User: The target is a phosphoesterase from Myxococcia, possibly one domain of it: MLIGVMADSHDHLTALEAAVKLFSERGVGFVIHAGDFVAPFSLSPMEALKCPWIGVFGNNDGEHKGLIRRSKGRIQPPPFDLNLDGKKVTVVHELTDEDRRRMDVEGTQIAIHAHTHQPSVESVGKVLYVNPGELSGWLYKRRTVAFIDTEGLKATIEDLALP

The starting minibinder is: GDIDLEEVMDRFVAAVRRVYGLPDLTEDEFLEEIEFEDRKFMGQLMVALMMLAPRLSEEELEELMKALEKAFEEHLREMERKRQQ

Here is the predicted structure of the unmutated complex.
């Protein structure tokens, strides 16, 4: 199964719309947003997704009630653990040393994180760590998403083009 | 025929709200009032439901919904026991 991953969208509606379109064109089976949506109105583009999605709160997500309501409960406090296609996935916004230790002990296979706005893919031990980078492009002038293939436990970072 | 995932999710949240014991709250109020750990567990059940529902008959979906509701009840009993320690 292919997972589409994004984070740090920070109210950028056009980038969210582009990401949703890209994920749909690639046939992703599940989407994860690793936090920092910011305003609840920014969830409107997610309504066009044809696959399920889940998110976690980031450090700039102060409108929790609005985000919870607009997502119909899809946005969870980190860490959030789930099983996708038989793989154990853990989602956080900011990755801490305690998170790394817990993931290693509990057998996490895919660790999704964000916060730094810098994309990365690293395998450490048995854990594939993926940071999709920032969707907004506001901090580092580069908009990115990640794709994770659960069968091969492989991930790629892709630049997001705006129309 | 086709499964409406949004309708399925709405029905699931309504069932969880009944079990949680806050029937007078709106869905939005319930989502705001639920304890963080209980909401995380509900979220895990939501993921399972979203992934399985498109592959199920209507009868199988009803059976799954009942099983997930029971799992949430068992979770609540476990959490209540922990809070009393």
């Amino acid at each position: 199964m292919l997972i589409g991953v994004m984070a740090d969208s920070h109210d950028h509606l056009t980038a969210l719309e582009a990401a949703v379109k890209l994920f749909s064109e690639r046939g992703v089976g599940f989407v994860i947003h690793a936090g920092d949506f910011v305003a609840p109105f920014s969830l409107s583009p997610m309504e066009a997704l044809k696959c399920p999605w889940i998110g976690v709160f980031g450090n700039n997500d102060g409108e929790h009630k609005g985000l919870i309501r607009r997502s119909k409960g899809r946005i969870q406090p980190p860490p959030f653990d789930l099983n996708l296609d038989g793989k154990k996935v853990t989602v956080v916004h900011e990755l801490t040393d305690e998170d790394r230790r817990r993931m290693d002990v509990e057998g996490t296979q895919i660790a999704i994180h964000a916060h730094t706005h810098q994309p990365s893919v690293e395998s450490v031990g048995k854990v594939l760590y993926v940071n999709p980078g920032e969707l907004s492009g506001w901090l580092y002038k580069r908009r990115t998403v990640a794709f994770i293939d659960t069968e091969g436990l492989k991930a790629t970072i892709e630049d997001l083009a705006l129309p | 025929g086709d499964i409406d995932l949004e309708e399925v999710m709405d029905r699931f949240v309504a069932a969880v709200r009944r079990v949680y014991g806050l029937p007078d709250l709106t869905e939005d109020e319930f989502l705001e009032e639920i304890e963080f750990e209980d909401r995380k567990f509900m979220g895990q059940l939501m993921v399972a439901l979203m992934m399985l529902a498109p592959r199920l008959s209507e009868e199988e979906l009803e059976e799954l919904m009942k099983a997930l509701e029971k799992a949430f009840e068992e979770h609540l009993r476990e959490m209540e026991r922990k809070r009393q320690q």

Where do they meet?

Model: Binder helices 1 and 2 face a basic stretch of the target comprising Lys65, Arg69, Lys72 and Arg74, with Ile68 among them. Helix 3 runs along the target loop around Gln76 and Pro77 to a nonpolar patch including Phe30, Phe80 and Leu82. All structures and binding effects here are computed, with none measured in an experiment.

User: What does E6D+R39A do to the binder?

Model: It is predicted to weaken binding, so the starting design remains the current lead. Asp6 keeps a salt bridge to target Arg74 but loses the one to Lys72. Ala39 gives up arginine's packing against target Ile68 and Gln76 and its hydrogen bond to Ile75, making only a backbone hydrogen bond to Gln76. Either shortened side chain could be responsible.

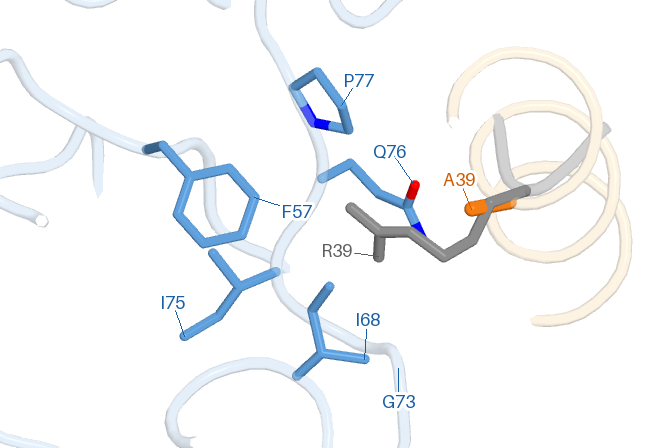
R39A is shown near target Ile68, Ile75 and Gln76, with the old side chain gray, the new one orange and target residues blue. Only one of the repeated predictions is pictured each time, with dashes for its possible hydrogen bonds; the description keeps to bonds found in a majority of the models.

User: And L31Y+Q44E?

Model: This step scores below the current lead. Tyr31 still touches target Ile68 but trades Lys72 for Arg69. Glu44 stays against target Phe80 yet loses the hydrogen bond to Asp81's backbone, plausibly because it lacks glutamine's amide donor. Binder Arg39 and Lys40 also lose hydrogen bonds to the target backbone.

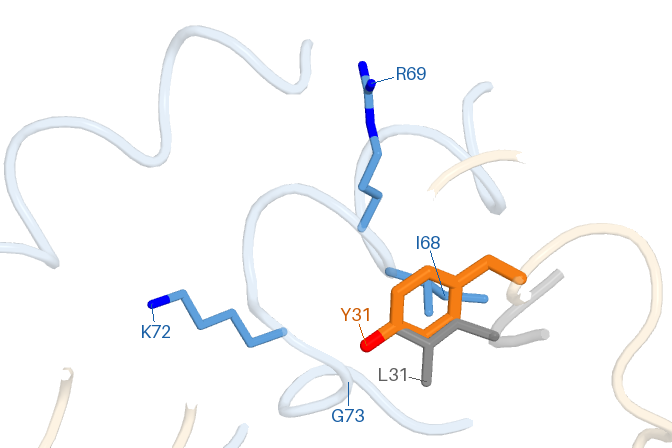
L31Y is shown with target Ile68, Arg69 and Lys72.

User: What about F36V+R39L?

Model: Predicted affinity increases, and this becomes the current lead. Val36 packs against target Pro77 as phenylalanine did. Leu39 sheds arginine's contacts, joins Val36 on Pro77 and makes a backbone hydrogen bond to target Gln76. Binder Glu32 also gains a salt bridge to target Lys65. Removing a positive charge near a basic surface may help, though neither swap is isolated.

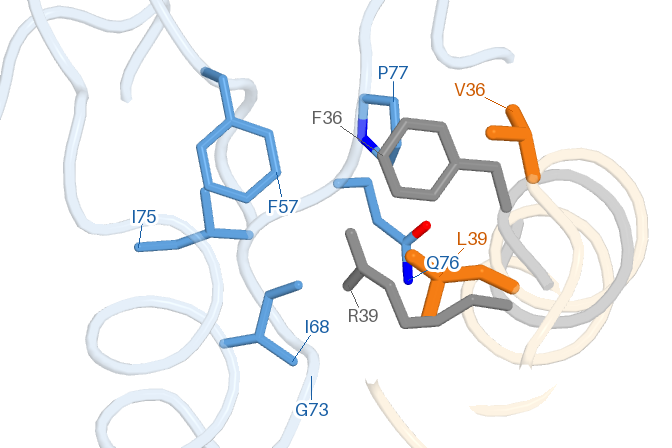
F36V+R39L is shown with target Ile68, Gln76 and Pro77.

User: How does E27S+M46Q fare?

Model: It is predicted to be harmless, without displacing the current lead. Ser27 lets go of target Arg69, while Gln46 trades packing on target Gly73 for a hydrogen bond to Lys72's backbone. Binder Asp28 and Glu32 lose salt bridges, but helix 1 picks up some packing, so the changes may cancel.

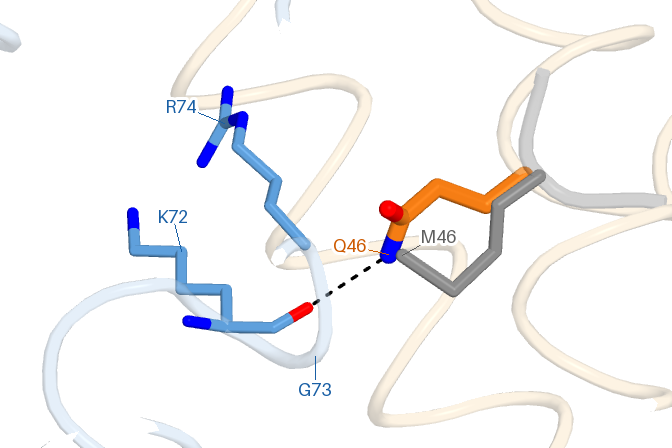
M46Q is shown with target Lys72, Gly73 and Arg74.

User: What happens with E6D+V8M?

Model: Predicted binding is about the same, and the current lead stays. Asp6 bridges to target Arg74 and only packs against Lys72, while neither Val8 nor Met8 steadily touches the target. A shorter acid seems tolerable, which hints that R39A was the costlier swap beside E6D earlier.

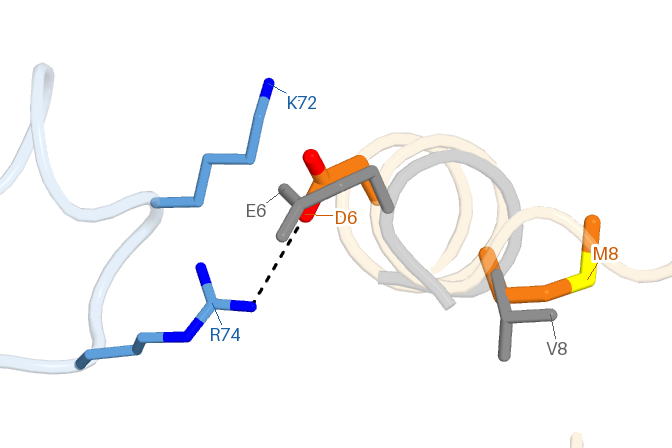
E6D+V8M is shown with target Lys72 and Arg74.

User: And E6V alone?

Model: That swap is expected to hurt. Glu6 forms salt bridges with target Lys72 and Arg74, whereas Val6 has no steady contact. With aspartate tolerated, the likely lesson is that this position benefits from a negative charge.

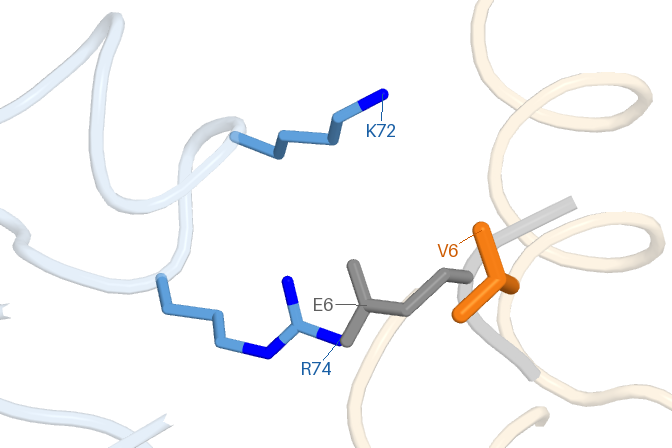
E6V is shown with target Lys72 and Arg74.

User: What does G43V+V47I do?

Model: Predicted affinity decreases sharply. Gly43 only grazes target Gln76 and Phe80, while Val43 presses on Gly73. Ile47 keeps target Phe30 but exchanges Phe80 and Leu82 for Ile54. Added bulk on this face may stop helix 3 from seating closely.

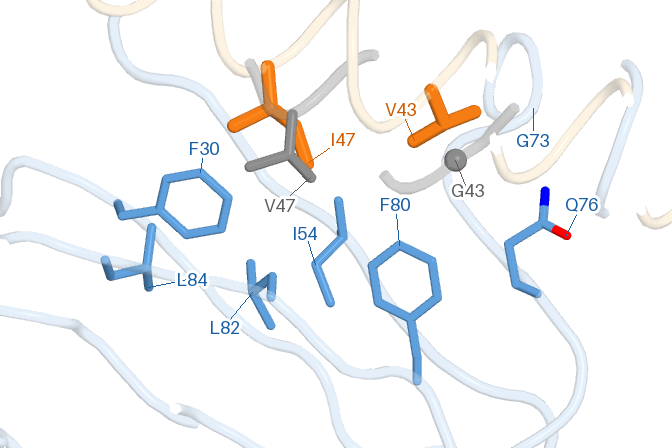
G43V+V47I is shown with target Phe30, Ile54, Gly73, Phe80 and Leu82.

User: How about D10S+L31I?

Model: It scores level with the current lead, which stays. Ser10 loses aspartate's salt bridge to target Lys72, while Ile31 keeps target Ile68 and Arg69 and adds Lys65. Either that bridge matters little or the extra packing offsets its loss.

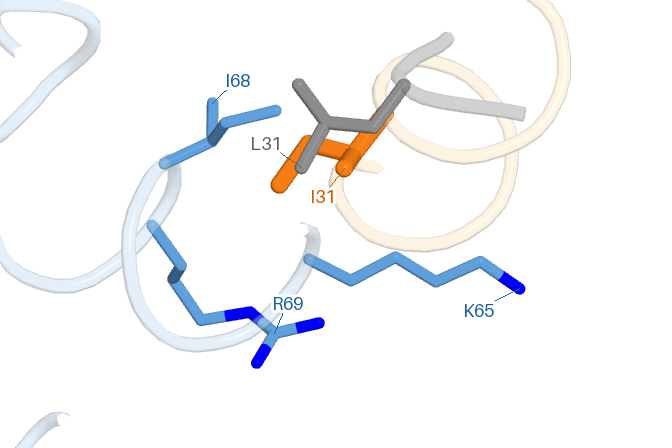
L31I is shown with target Lys65, Ile68 and Arg69.

User: And E6W+V47W?

Model: This is predicted to be very harmful. No reliable bound arrangement emerges, so new contacts cannot be read. Tryptophan removes the charge that pairs with target Lys72 and Arg74, and may overfill Val47's place against target Phe30, Phe80 and Leu82.

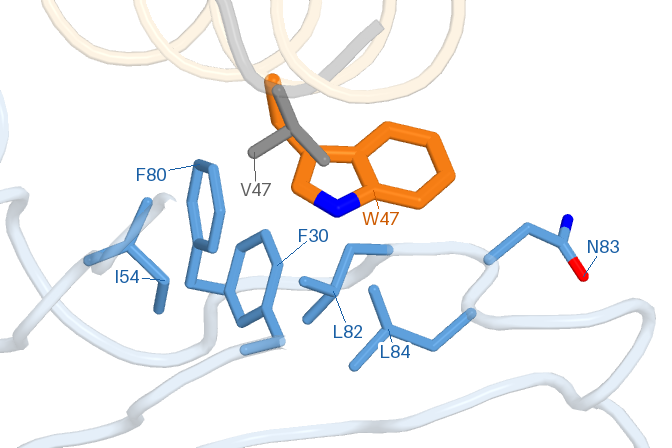
V47W is shown with target Phe30, Phe80 and Leu82.

User: What comes of L39Y+M46N?

Model: Little change in binding is expected, and the current lead holds. Tyr39 keeps target Pro77, packs on Ile68 and Gln76, and hydrogen bonds to Ile75's backbone. Asn46 largely loses methionine's contact with target Gly73 and Arg74, and binder Glu6 loses its Lys72 bridge. Gains and losses may balance.

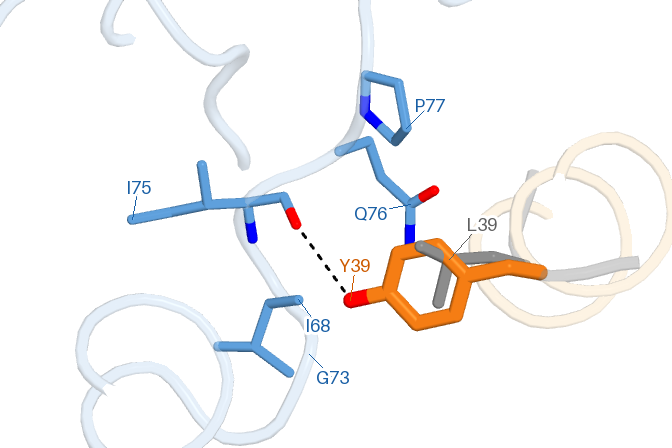
L39Y is shown with target Ile68, Ile75, Gln76 and Pro77.

User: What about E32D?

Model: It is predicted to strengthen binding and is carried forward as the current lead. Asp32 keeps the salt bridge to target Lys65, while the packing against that lysine passes to binder Leu31. The shorter acid may hold the charge pair more snugly, though the contacts only partly explain the gain.

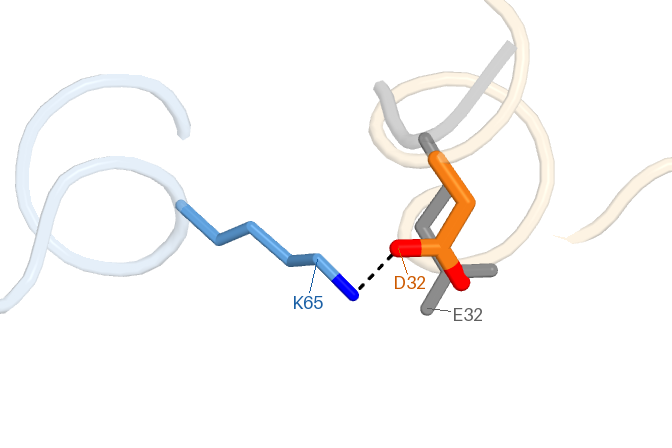
E32D is shown with target Lys65.

User: And E27Q+D32K?

Model: Predicted affinity decreases. Gln27 only brushes target Arg69, where glutamate packed, and Lys32 replaces the salt bridge to target Lys65 with a like charge that hardly makes contact. Since serine at 27 was tolerated in another pair, the charge reversal is the likelier cause.

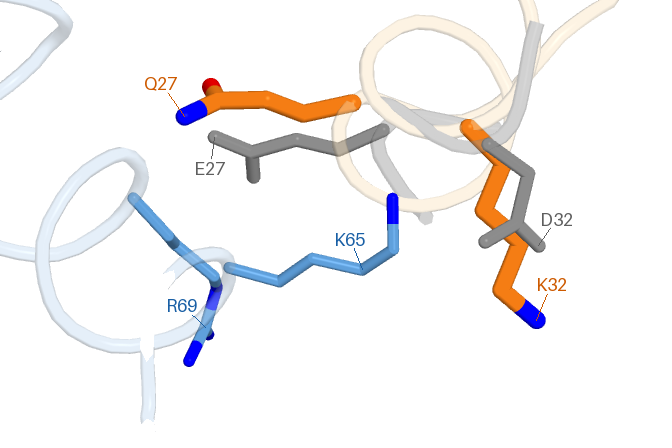
E27Q+D32K is shown with target Lys65 and Arg69.

User: How does E27F+L39D do?

Model: It scores far below the current lead, and the binder finds no dependable placement. Phe27 removes an acid beside target Arg69. Asp39 puts a charge where leucine packs on target Gln76 and Pro77, and burying it could be costly, but that is an inference.

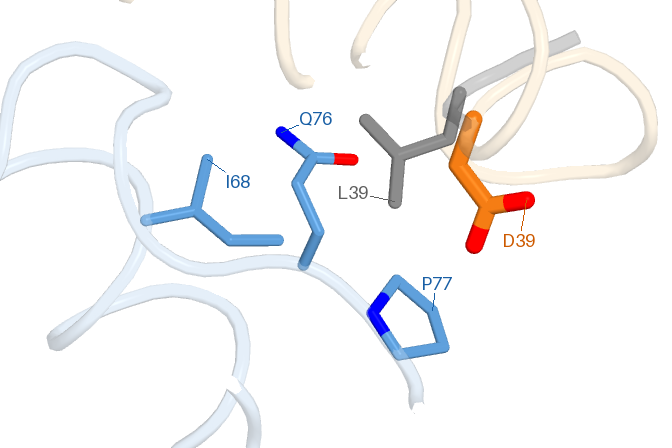
L39D is shown with target Ile68, Gln76 and Pro77.

User: What about E6H+D32L?

Model: This step is expected to hurt badly. His6 and Leu32 touch target Lys72 and Lys65 respectively, but the salt bridges from both positions vanish. Packing alone appears a poor substitute for charge pairing here.

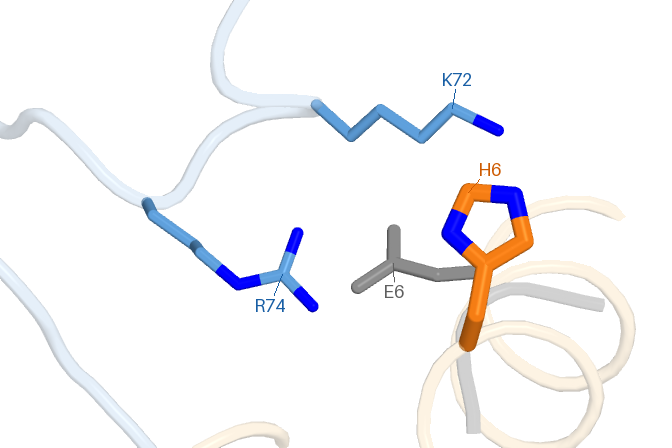
E6H is shown with target Lys72 and Arg74.

User: And M9F+E33Y?

Model: The pair is predicted to be helpful and becomes the current lead. Met9 scarcely reaches the target, whereas Phe9 packs against target Ile68, Lys72 and Gly73. Position 33 makes no steady contact before or after, so the new ring at 9 is the likelier contributor, though it is not tested alone. The gain comes despite lost salt bridges from binder Glu6 to target Arg74 and binder Asp10 to target Lys72.

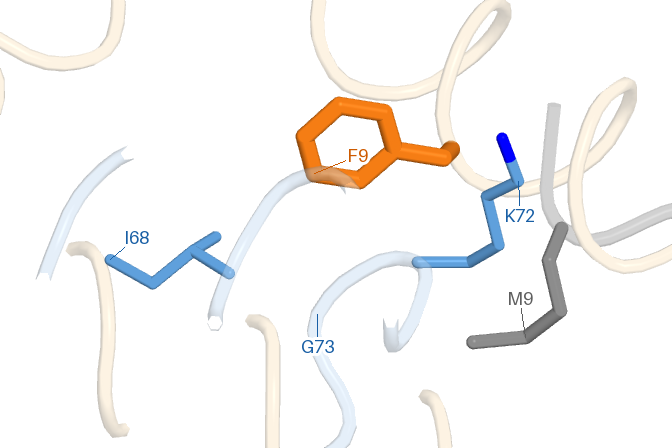
M9F is shown with target Ile68, Lys72 and Gly73, with the old binder laid onto the new pose.

User: What does K40R+M42P do?

Model: It is predicted to weaken binding greatly, leaving no trustworthy pose. Lys40 packs on target Pro77 and Phe80 and hydrogen bonds to Gln76 and Pro79, a fit arginine might disturb. Met42 has little target contact, but proline lacks the backbone NH a helix needs and may distort helix 3.

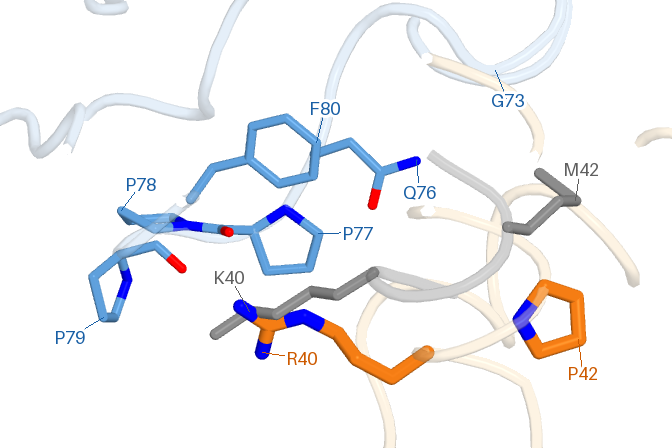
K40R+M42P is shown with target Gln76, Pro77, Pro79 and Phe80, with the variant laid onto the earlier design's pose.

User: How about L39N+G43L?

Model: Predicted affinity drops steeply. Asn39 leaves target Pro77 and hydrogen bonds to Gly73 and Gln76. Leu43 packs on target Arg74, Gln76 and Phe80, which glycine touched lightly at most. The binder shifts, and its Phe9 loses target Ile68 and Lys72. As with valine, a side chain at 43 may act as a wedge.

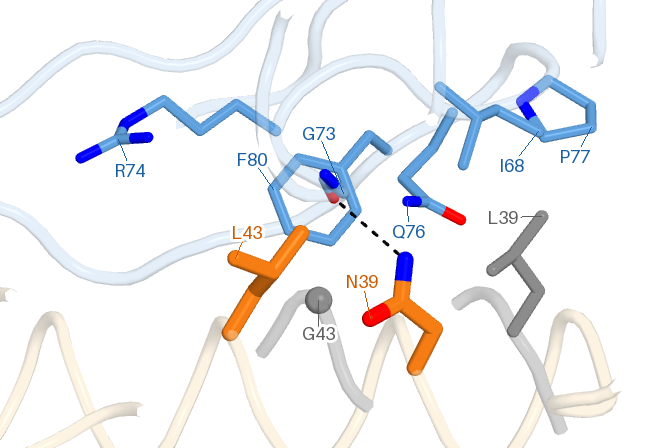
L39N+G43L is shown with target Gly73, Arg74, Gln76, Pro77 and Phe80.

User: And M46F?

Model: It scores below the current lead. Phe46 packs against target Gly73 just as methionine does, so the contacts do not explain the decline. Glutamine and asparagine were tolerated in paired swaps, suggesting that a rigid ring is too bulky here.

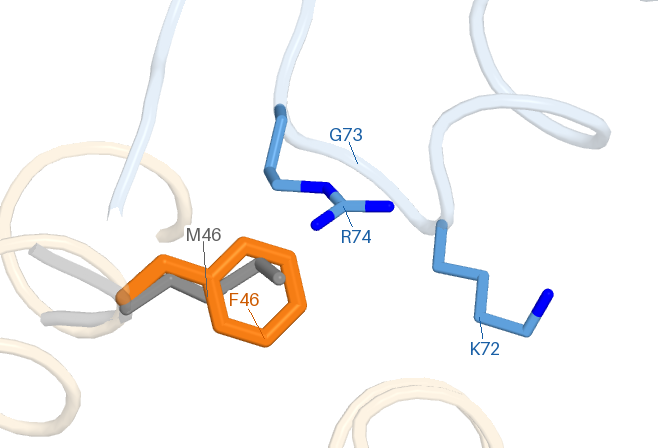
M46F is shown with target Lys72, Gly73 and Arg74.

User: Which design comes out best overall?

Model: The one carrying M9F+E32D+E33Y+F36V+R39L, which has a confidently modelled interface and is predicted to bind far better than the start.

Its sequence is: GDIDLEEVFDRFVAAVRRVYGLPDLTEDEFLDYIEVEDLKFMGQLMVALMMLAPRLSEEELEELMKALEKAFEEHLREMERKRQQ

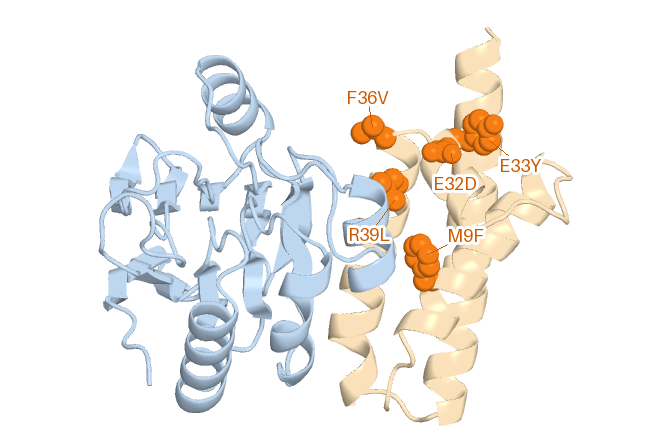
The whole final complex shows the target in pale blue and the binder in pale orange, with side chains that differ from the start as orange spheres.

User: What does this target want from a binder?

Model: The predictions favor acids facing its basic stretch: glutamate or aspartate at binder position 6 near target Lys72, and aspartate at 32 for target Lys65. Binder Glu27 and Asp28 pair with target Arg69, though those bridges seem less essential. Nonpolar packing sits among the charges, with binder Phe9 and leucine or isoleucine at 31 against target Ile68.

On helix 3, they favor binder Val36 and a sizeable uncharged residue at 39, such as leucine or tyrosine, against target Pro77. The best design keeps Lys40 and Gln44 for hydrogen bonds to the target backbone, Gly43 for close approach, and Val47, Met50 and Met51 on the nonpolar patch around target Phe30 and Pro52.

They disfavor losing the acid at 6 or 32 and placing phenylalanine at 46. On evidence from paired swaps only, also avoid small or short polar residues at 39, added bulk at 43 or 47, and proline within helix 3.